Substitutions in a minibinder against a bacterial FAD-binding protein

The target is a bacterial FAD-binding FR-type domain-containing protein.

Target sequence: MKIDSMAQRTTMELEVIRSTPITEHVLRITLGGEGLASLPVDQESAYVKLLIPQGDGEPPLKRSYTIRYQRPTEIDIDFVLHESPGPASSWAIDAQPGDRITVAGPGPKKLLNQEADWFLLAGDLTALPAISVNLRQLPDDAVGYAVIEVPSQADLQDLEHPEKVELHWEVNPEPNVDGLFLASKVRALPWLEGQPAVWAACEFNSMRVLRSFLREHDNLPNTHLYLSSYWKLGQSDEGHKQAKRLDSEQSPLP

Starting binder, the first baseline: GLEDLIKETEKWIAKAEKLPEAKFNQLENHLYDIVEAGEKSNPDDPKVQEAIKKSMGLAEMLNAYPDSDILLPEMQKKIKERLEVVLEKLRALQ

Predicted starting complex, target first:
Amino acid sequence: MKIDSMAQRTTMELEVIRSTPITEHVLRITLGGEGLASLPVDQESAYVKLLIPQGDGEPPLKRSYTIRYQRPTEIDIDFVLHESPGPASSWAIDAQPGDRITVAGPGPKKLLNQEADWFLLAGDLTALPAISVNLRQLPDDAVGYAVIEVPSQADLQDLEHPEKVELHWEVNPEPNVDGLFLASKVRALPWLEGQPAVWAACEFNSMRVLRSFLREHDNLPNTHLYLSSYWKLGQSDEGHKQAKRLDSEQSPLP
Amino acid sequence: GLEDLIKETEKWIAKAEKLPEAKFNQLENHLYDIVEAGEKSNPDDPKVQEAIKKSMGLAEMLNAYPDSDILLPEMQKKIKERLEVVLEKLRALQ
Repeated sequence: MKIDSMAQRTTMELEVIRSTPITEHVLRITLGGEGLASLPVDQESAYVKLLIPQGDGEPPLKRSYTIRYQRPTEIDIDFVLHESPGPASSWAIDAQPGDRITVAGPGPKKLLNQEADWFLLAGDLTALPAISVNLRQLPDDAVGYAVIEVPSQADLQDLEHPEKVELHWEVNPEPNVDGLFLASKVRALPWLEGQPAVWAACEFNSMRVLRSFLREHDNLPNTHLYLSSYWKLGQSDEGHKQAKRLDSEQSPLP
Repeated sequence: GLEDLIKETEKWIAKAEKLPEAKFNQLENHLYDIVEAGEKSNPDDPKVQEAIKKSMGLAEMLNAYPDSDILLPEMQKKIKERLEVVLEKLRALQ
């Protein structure tokens, strides 16, 4: 029986409970209301699609966000703030208690493979909610690194993590399209002995460069590697997703 | 090597219409293995460029769509068809 597929495909009408600035570039929206009863337990790190209203009779935009915290009657969604906010960030900035939003999901969790000798987590603010959940779920005796790229010193957060998993906050106020920054910080860390597991999500070019570095090692099979891009520098969030979809639709079939 | 990439692609084709959610990122990683092997070999070769293009396009599709969409039978059939194109482009390099 596919128990989770039915729950994961429903929509929920949720209510904004509060809006909380977390750091200079991170805004937390807490969602709740009676519609949250449809959300299964233990969904931290899973993603949902927010159906962002557009006005003028246009269909809503669907945008994926990570459930950072889940409580019996509430969930927390973190939004990364930009100087030129897109539709989802603009919605979050304007959100007031009592506002309603339709939410689809949840999708499945994207989890670190914990059957490993040591761990590497890497990413930027878009990945930090998922990184924070993964860190909280690691065994207390876990060893490794979490490397987190942020635009400003003011974006550091307190994270729960195993004592032997070192947090490396790396400030990069002006990300470059060459994608070298995050990978250079990971490369500077000693590669430990034994079987690693890696969880990483970041900007597209950063993901490609990081992948090249990770593949220099012969002990990191695909079963122990989660690596994804969440955005691409030089494209709006909408343009990034539209480009991927157009390529998929326009590719010739044999 | 190329032979290993071909064999791994064949394995993915064999299970594409029943691809479990836990395997989506692993398939994506395999497709980027193909892209990077092509980029390191002879990226100016039009046949290599085709293998890169088809592999990267499919990897980006897997990244762009929610997992619930990827699980739909029509989508998994499309993934299989695109993997078969990737395999064709790899075999053209032999």

All structures and binding changes described here are computed predictions, not laboratory observations.

1. What follows from A to E at position 22 and E to F at position 28? Binder A22 has no lasting target contact, and E28 grazes target L227 and S228. Prediction: The mutant is predicted to bind better and becomes the baseline. F28 rests against target M207, while E22 makes no lasting contact. The binder shifts, bringing its E60 against target F204. An aromatic ring plausibly suits methionine better than a charge does, though neither substitution is tested alone.

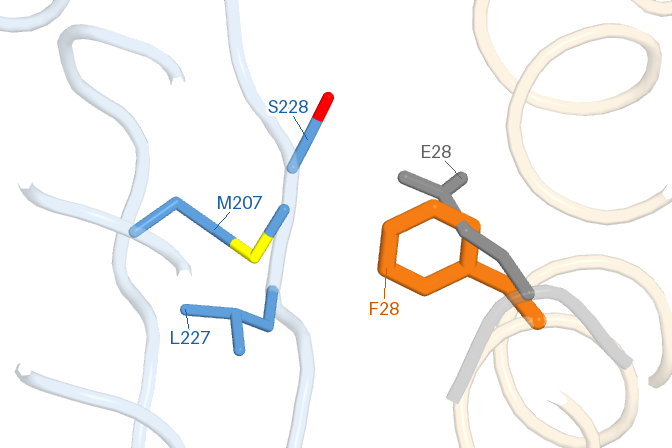
E to F at position 28 near target M207, L227 and S228, with the old side chain gray, the new one orange and target residues blue. Throughout, dashed lines are the polar contacts of just the one model drawn; some don't hold up in repeat predictions, and the text doesn't count them.

2. What about E to D at position 36 with L to A at position 62? Binder E36, in helix 2, forms a salt bridge with target R211, while L62, in helix 3, has no regular target partner. Prediction: Binding is predicted to be far worse, so the baseline stays. No reliable bound structure emerges. The shorter aspartate may not reach the arginine, or losing leucine may loosen the binder's fold.

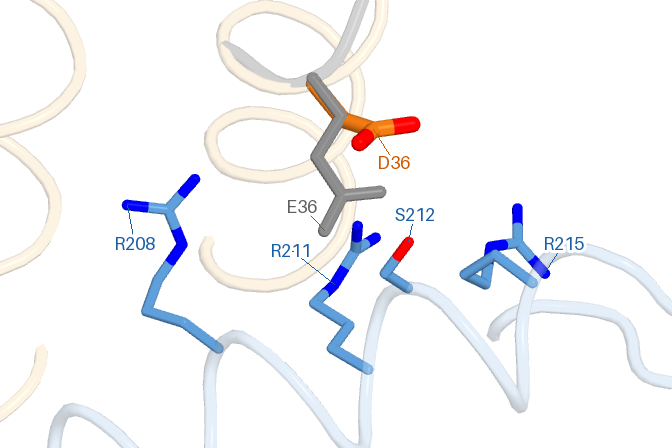
E to D at position 36, overlaid on the baseline pose near target R208, R211 and R215.

3. How does the binder respond to V to I at position 35 and D to N at position 67? Its V35 brushes target R208, while D67 lies against target P108 and pairs with target K110. Prediction: This mutant is predicted to bind far worse and is dropped. Its placement is uncertain. Asparagine keeps aspartate's size but removes its charge, which may matter, as may isoleucine's extra bulk.

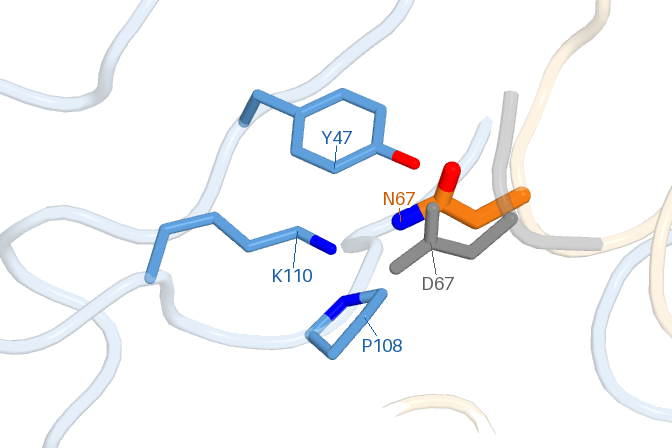
D to N at position 67, overlaid on the baseline pose near target Y47, P108 and K110.

4. What comes of N to Y at position 63 and K to M at position 78? Binder N63, in helix 3, hydrogen-bonds to target S228 and S229, and K78 grazes target P254. Prediction: Far worse binding is predicted, and the baseline stands. The complex cannot be modelled reliably, but tyrosine is probably too large to reproduce the small amide's hydrogen bonds. The methionine's share is unknown.

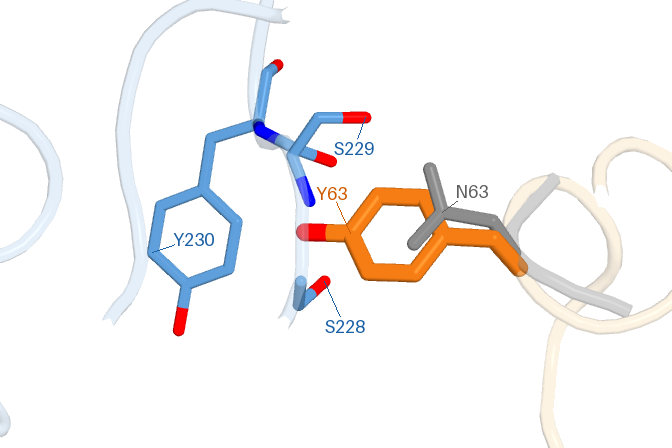
N to Y at position 63, overlaid on the baseline pose near target S228, S229 and Y230.

5. What if E to Q at position 36 accompanies D to N at position 67? These binder acids form salt bridges with target R211 and K110, respectively. Prediction: The mutant is predicted to bind far worse and is set aside. It finds no dependable placement. Both amides roughly preserve shape, which suggests that charge matters at one or both positions.

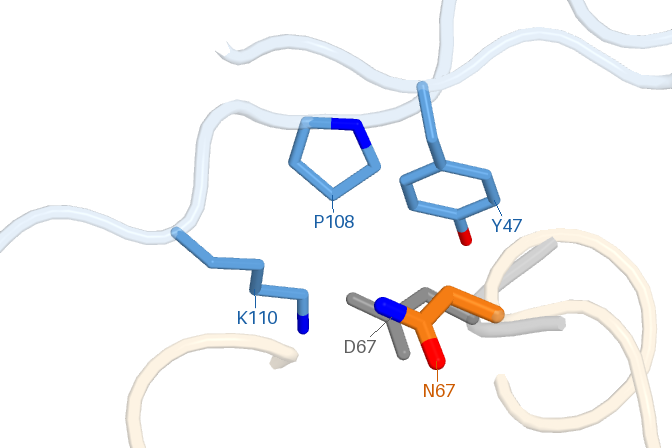
D to N at position 67, superimposed on the baseline pose beside target Y47, P108 and K110.

6. What do Q to T at position 26 and D to W at position 33 do? In binder helix 2, Q26 touches target T223, and D33 forms salt bridges with target R211 and R215. Prediction: Binding is predicted to be far worse, and neither is kept. The new contacts are uncertain. Replacing a small acid beside two arginines with a bulky neutral ring is a likely cause, though threonine may also weaken the helix.

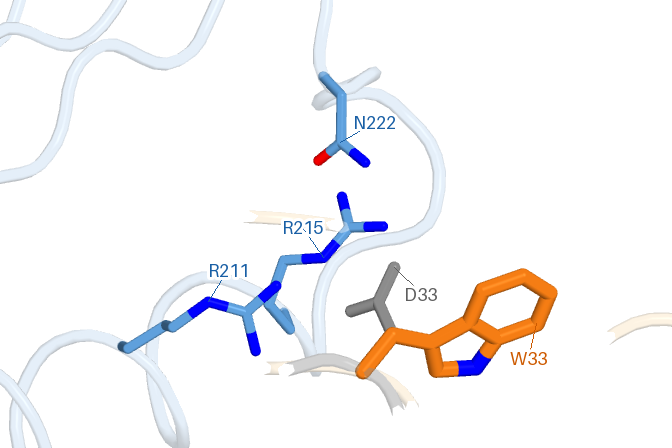
D to W at position 33, overlaid on the baseline pose near target R211, R215 and N222.

7. What happens with V to A at position 35 and L to V at position 71? Binder V35 only skims target R208, and L71, in a loop, skims target Q8. Prediction: The mutant is predicted to bind far worse, leaving the baseline in place. No trustworthy pose results. Such faint contacts do not explain this; the smaller side chains may undermine the binder's own packing.

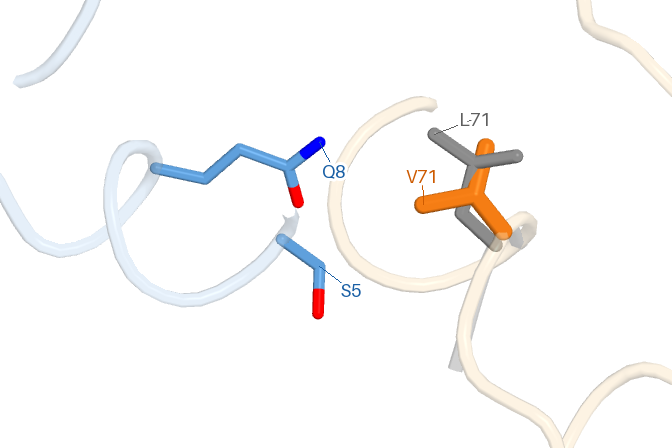
L to V at position 71, overlaid on the baseline pose near target S5 and Q8.

8. How do Y to W at position 32 and S to T at position 68 fare? Binder Y32 lies across target M207, R208 and R211, and loop residue S68 meets target Q8. Prediction: Binding is predicted to be about the same, so the baseline stays. W32 keeps tyrosine's partners and adds target F204, while T68 only brushes target Q8 and R9. Position 32 seems to have room for a larger ring.

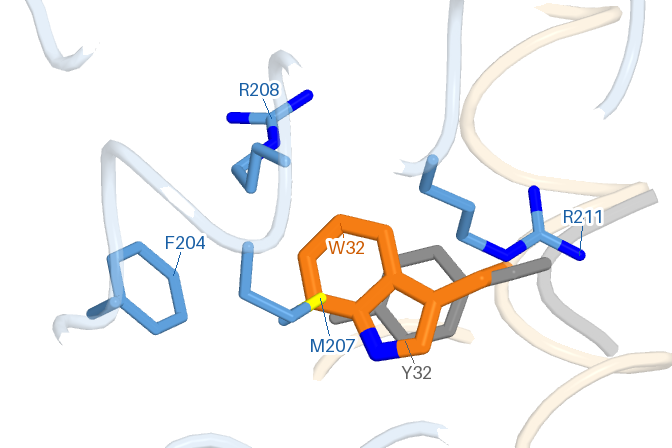
Y to W at position 32, with target F204, M207, R208 and R211.

9. What results from E to D at position 17 and M to F at position 75? Binder E17, in a loop, has no lasting target contact, and M75, in helix 4, grazes target P254. Prediction: This mutant is predicted to bind far better and becomes the baseline. F75 settles against target L246, while D17 gains no partner. The binder shifts, so that its E21 hydrogen-bonds to target Y47 and its E22 meets target P108. Losses include the salt bridge from binder D67 to target K110, which appears dispensable in this pose. The gain may reflect the overall repositioning and cannot be assigned to either substitution.

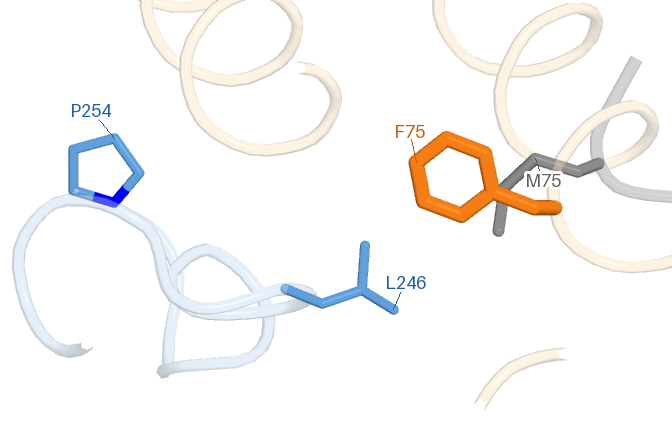
M to F at position 75, with target L246 and P254.

10. What about F to A at position 28 with D to E at position 33? Binder F28 contacts target M207 and S228, while D33 pairs with target R211 and R215 and hydrogen-bonds to target N222. Prediction: Worse binding is predicted, and the baseline holds. A28 loses the ring's contacts, and E33 keeps only the hydrogen bond. Binder E36 also loses its salt bridge to target R211. Lost packing and disturbed charge pairing could both contribute.

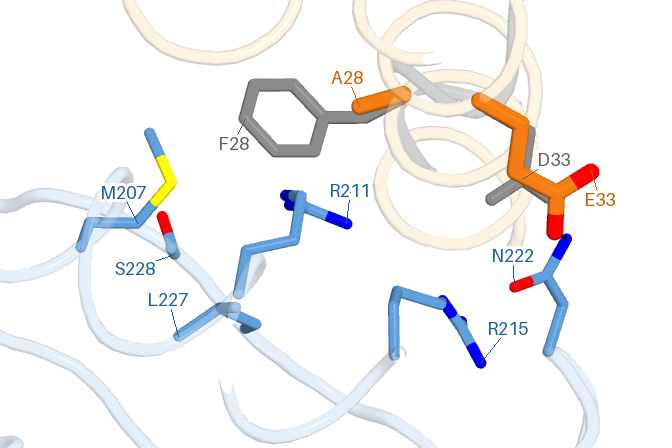
F to A at position 28 and D to E at position 33, with target M207, R211, R215, N222 and S228.

11. What is the effect of E to A at position 22 and F to M at position 75, both restoring starting residues? Binder E22 touches target P108, and F75 touches target L246. Prediction: The mutant is predicted to bind about as well, and the baseline keeps E22 and F75. A22 just grazes target P108, and M75 has no lasting contact. Neither E22 nor F75 looks essential, which cautions against crediting mutant 9's gain to phenylalanine alone.

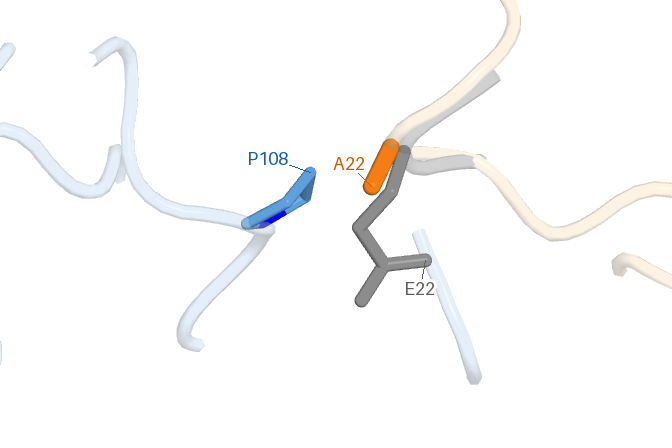
E to A at position 22, with target P108.

12. What follows from N to H at position 63 and A to Y at position 64? Binder N63 hydrogen-bonds to target S228 and S229, and A64 sits against target K244 and R245. Prediction: This mutant is predicted to bind worse and is not kept. H63 retains only the bond to the backbone of target S229, and Y64 merely brushes target L246. Binder Y32 also trades target M207 for F204. Larger rings seem to fit this stretch of helix 3 poorly, though their separate effects are unknown.

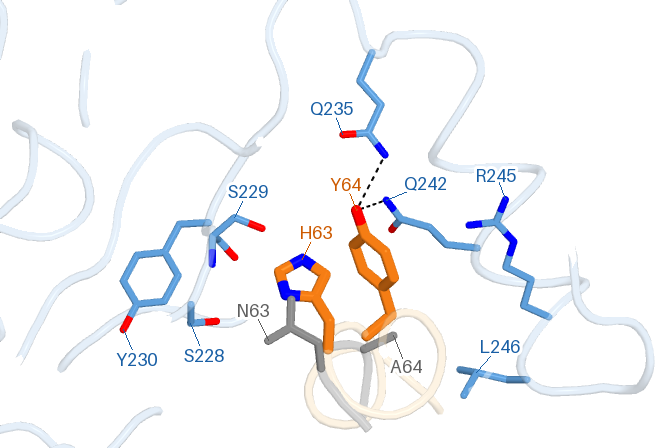
N to H at position 63 and A to Y at position 64, with target S228, S229, R245 and L246.

13. How does the binder respond to Y to F at position 32 and E to D at position 60? Its Y32 contacts target M207, R208 and R211, and its E60 contacts target F204. Prediction: Predicted binding is essentially unchanged, and the baseline stays. In a shifted pose, F32 keeps tyrosine's partners and adds target F204, which D60 no longer reaches. The tyrosine hydroxyl appears unnecessary, although gains and losses may cancel.

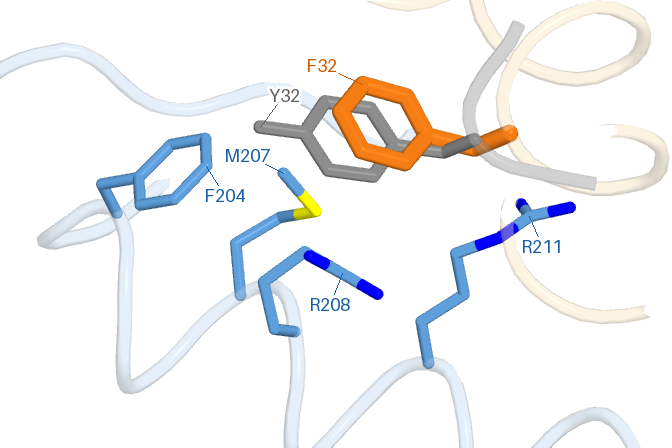
Y to F at position 32, with target F204, M207, R208 and R211.

14. What comes of E to P at position 36 and F to N at position 75? Binder E36 forms a salt bridge with target R211, and F75 leans on target L246. Prediction: The mutant is predicted to bind far worse and is discarded. No reliable complex emerges. Proline removes the charge and probably distorts helix 2, while polar asparagine may be a poor partner for leucine.

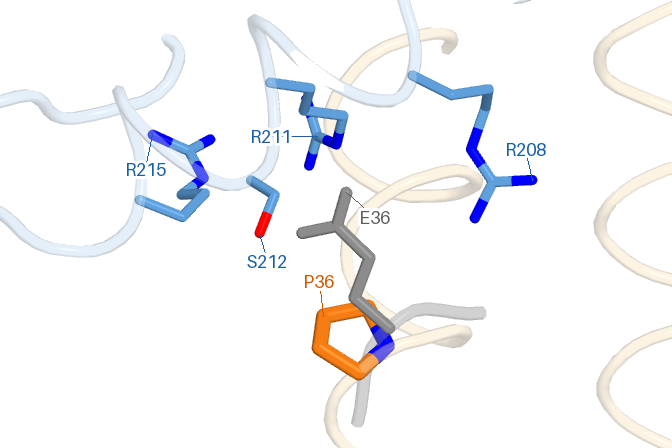
E to P at position 36, overlaid on the baseline pose near target R208, R211 and R215.

The best design is mutant 9, predicted to bind far better than the start, with a confidently modelled interface. It carries E to D at position 17, A to E at position 22, E to F at position 28 and M to F at position 75.

Final binder: GLEDLIKETEKWIAKADKLPEEKFNQLFNHLYDIVEAGEKSNPDDPKVQEAIKKSMGLAEMLNAYPDSDILLPEFQKKIKERLEVVLEKLRALQ

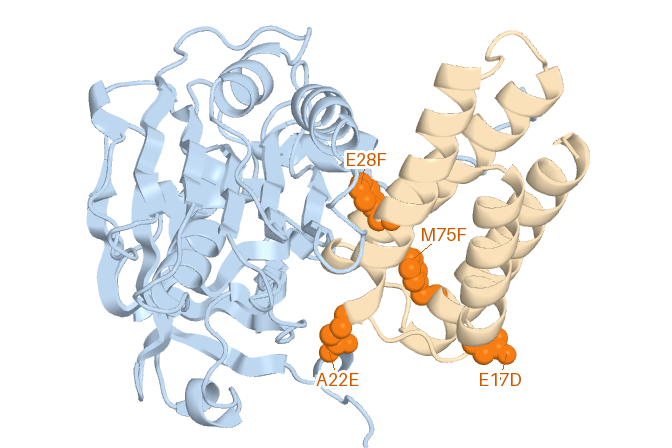
The whole final complex, with the target pale blue, the binder pale orange and side chains that differ from the start as orange spheres.

Because substitutions come in pairs, what this target wants at each position is an inference. Along binder helix 2, the predictions favor acids facing the target's arginines: D33 for target R211 and R215, and E36 for target R211. Length seems to count as well as charge. They also favor aromatic rings beside target M207, with F at position 28 and Y, F or W at position 32.

In helix 3, the predictions favor compact side chains: N63 to hydrogen-bond with target S228 and S229, and A64 to fit against target K244 and R245. They also support keeping binder D67, which hydrogen-bonds to target S64 in the final model. Binder positions 22 and 75 look more permissive, accepting E or A and F or M, respectively, while contacts explain no role for D17.

The predictions argue against neutralizing or resizing the acids at positions 33 and 36, putting proline in helix 2, crowding positions 63 and 64 with rings, or trimming hydrophobic binder residues such as V35, L62 and L71 just because they make little contact with the target.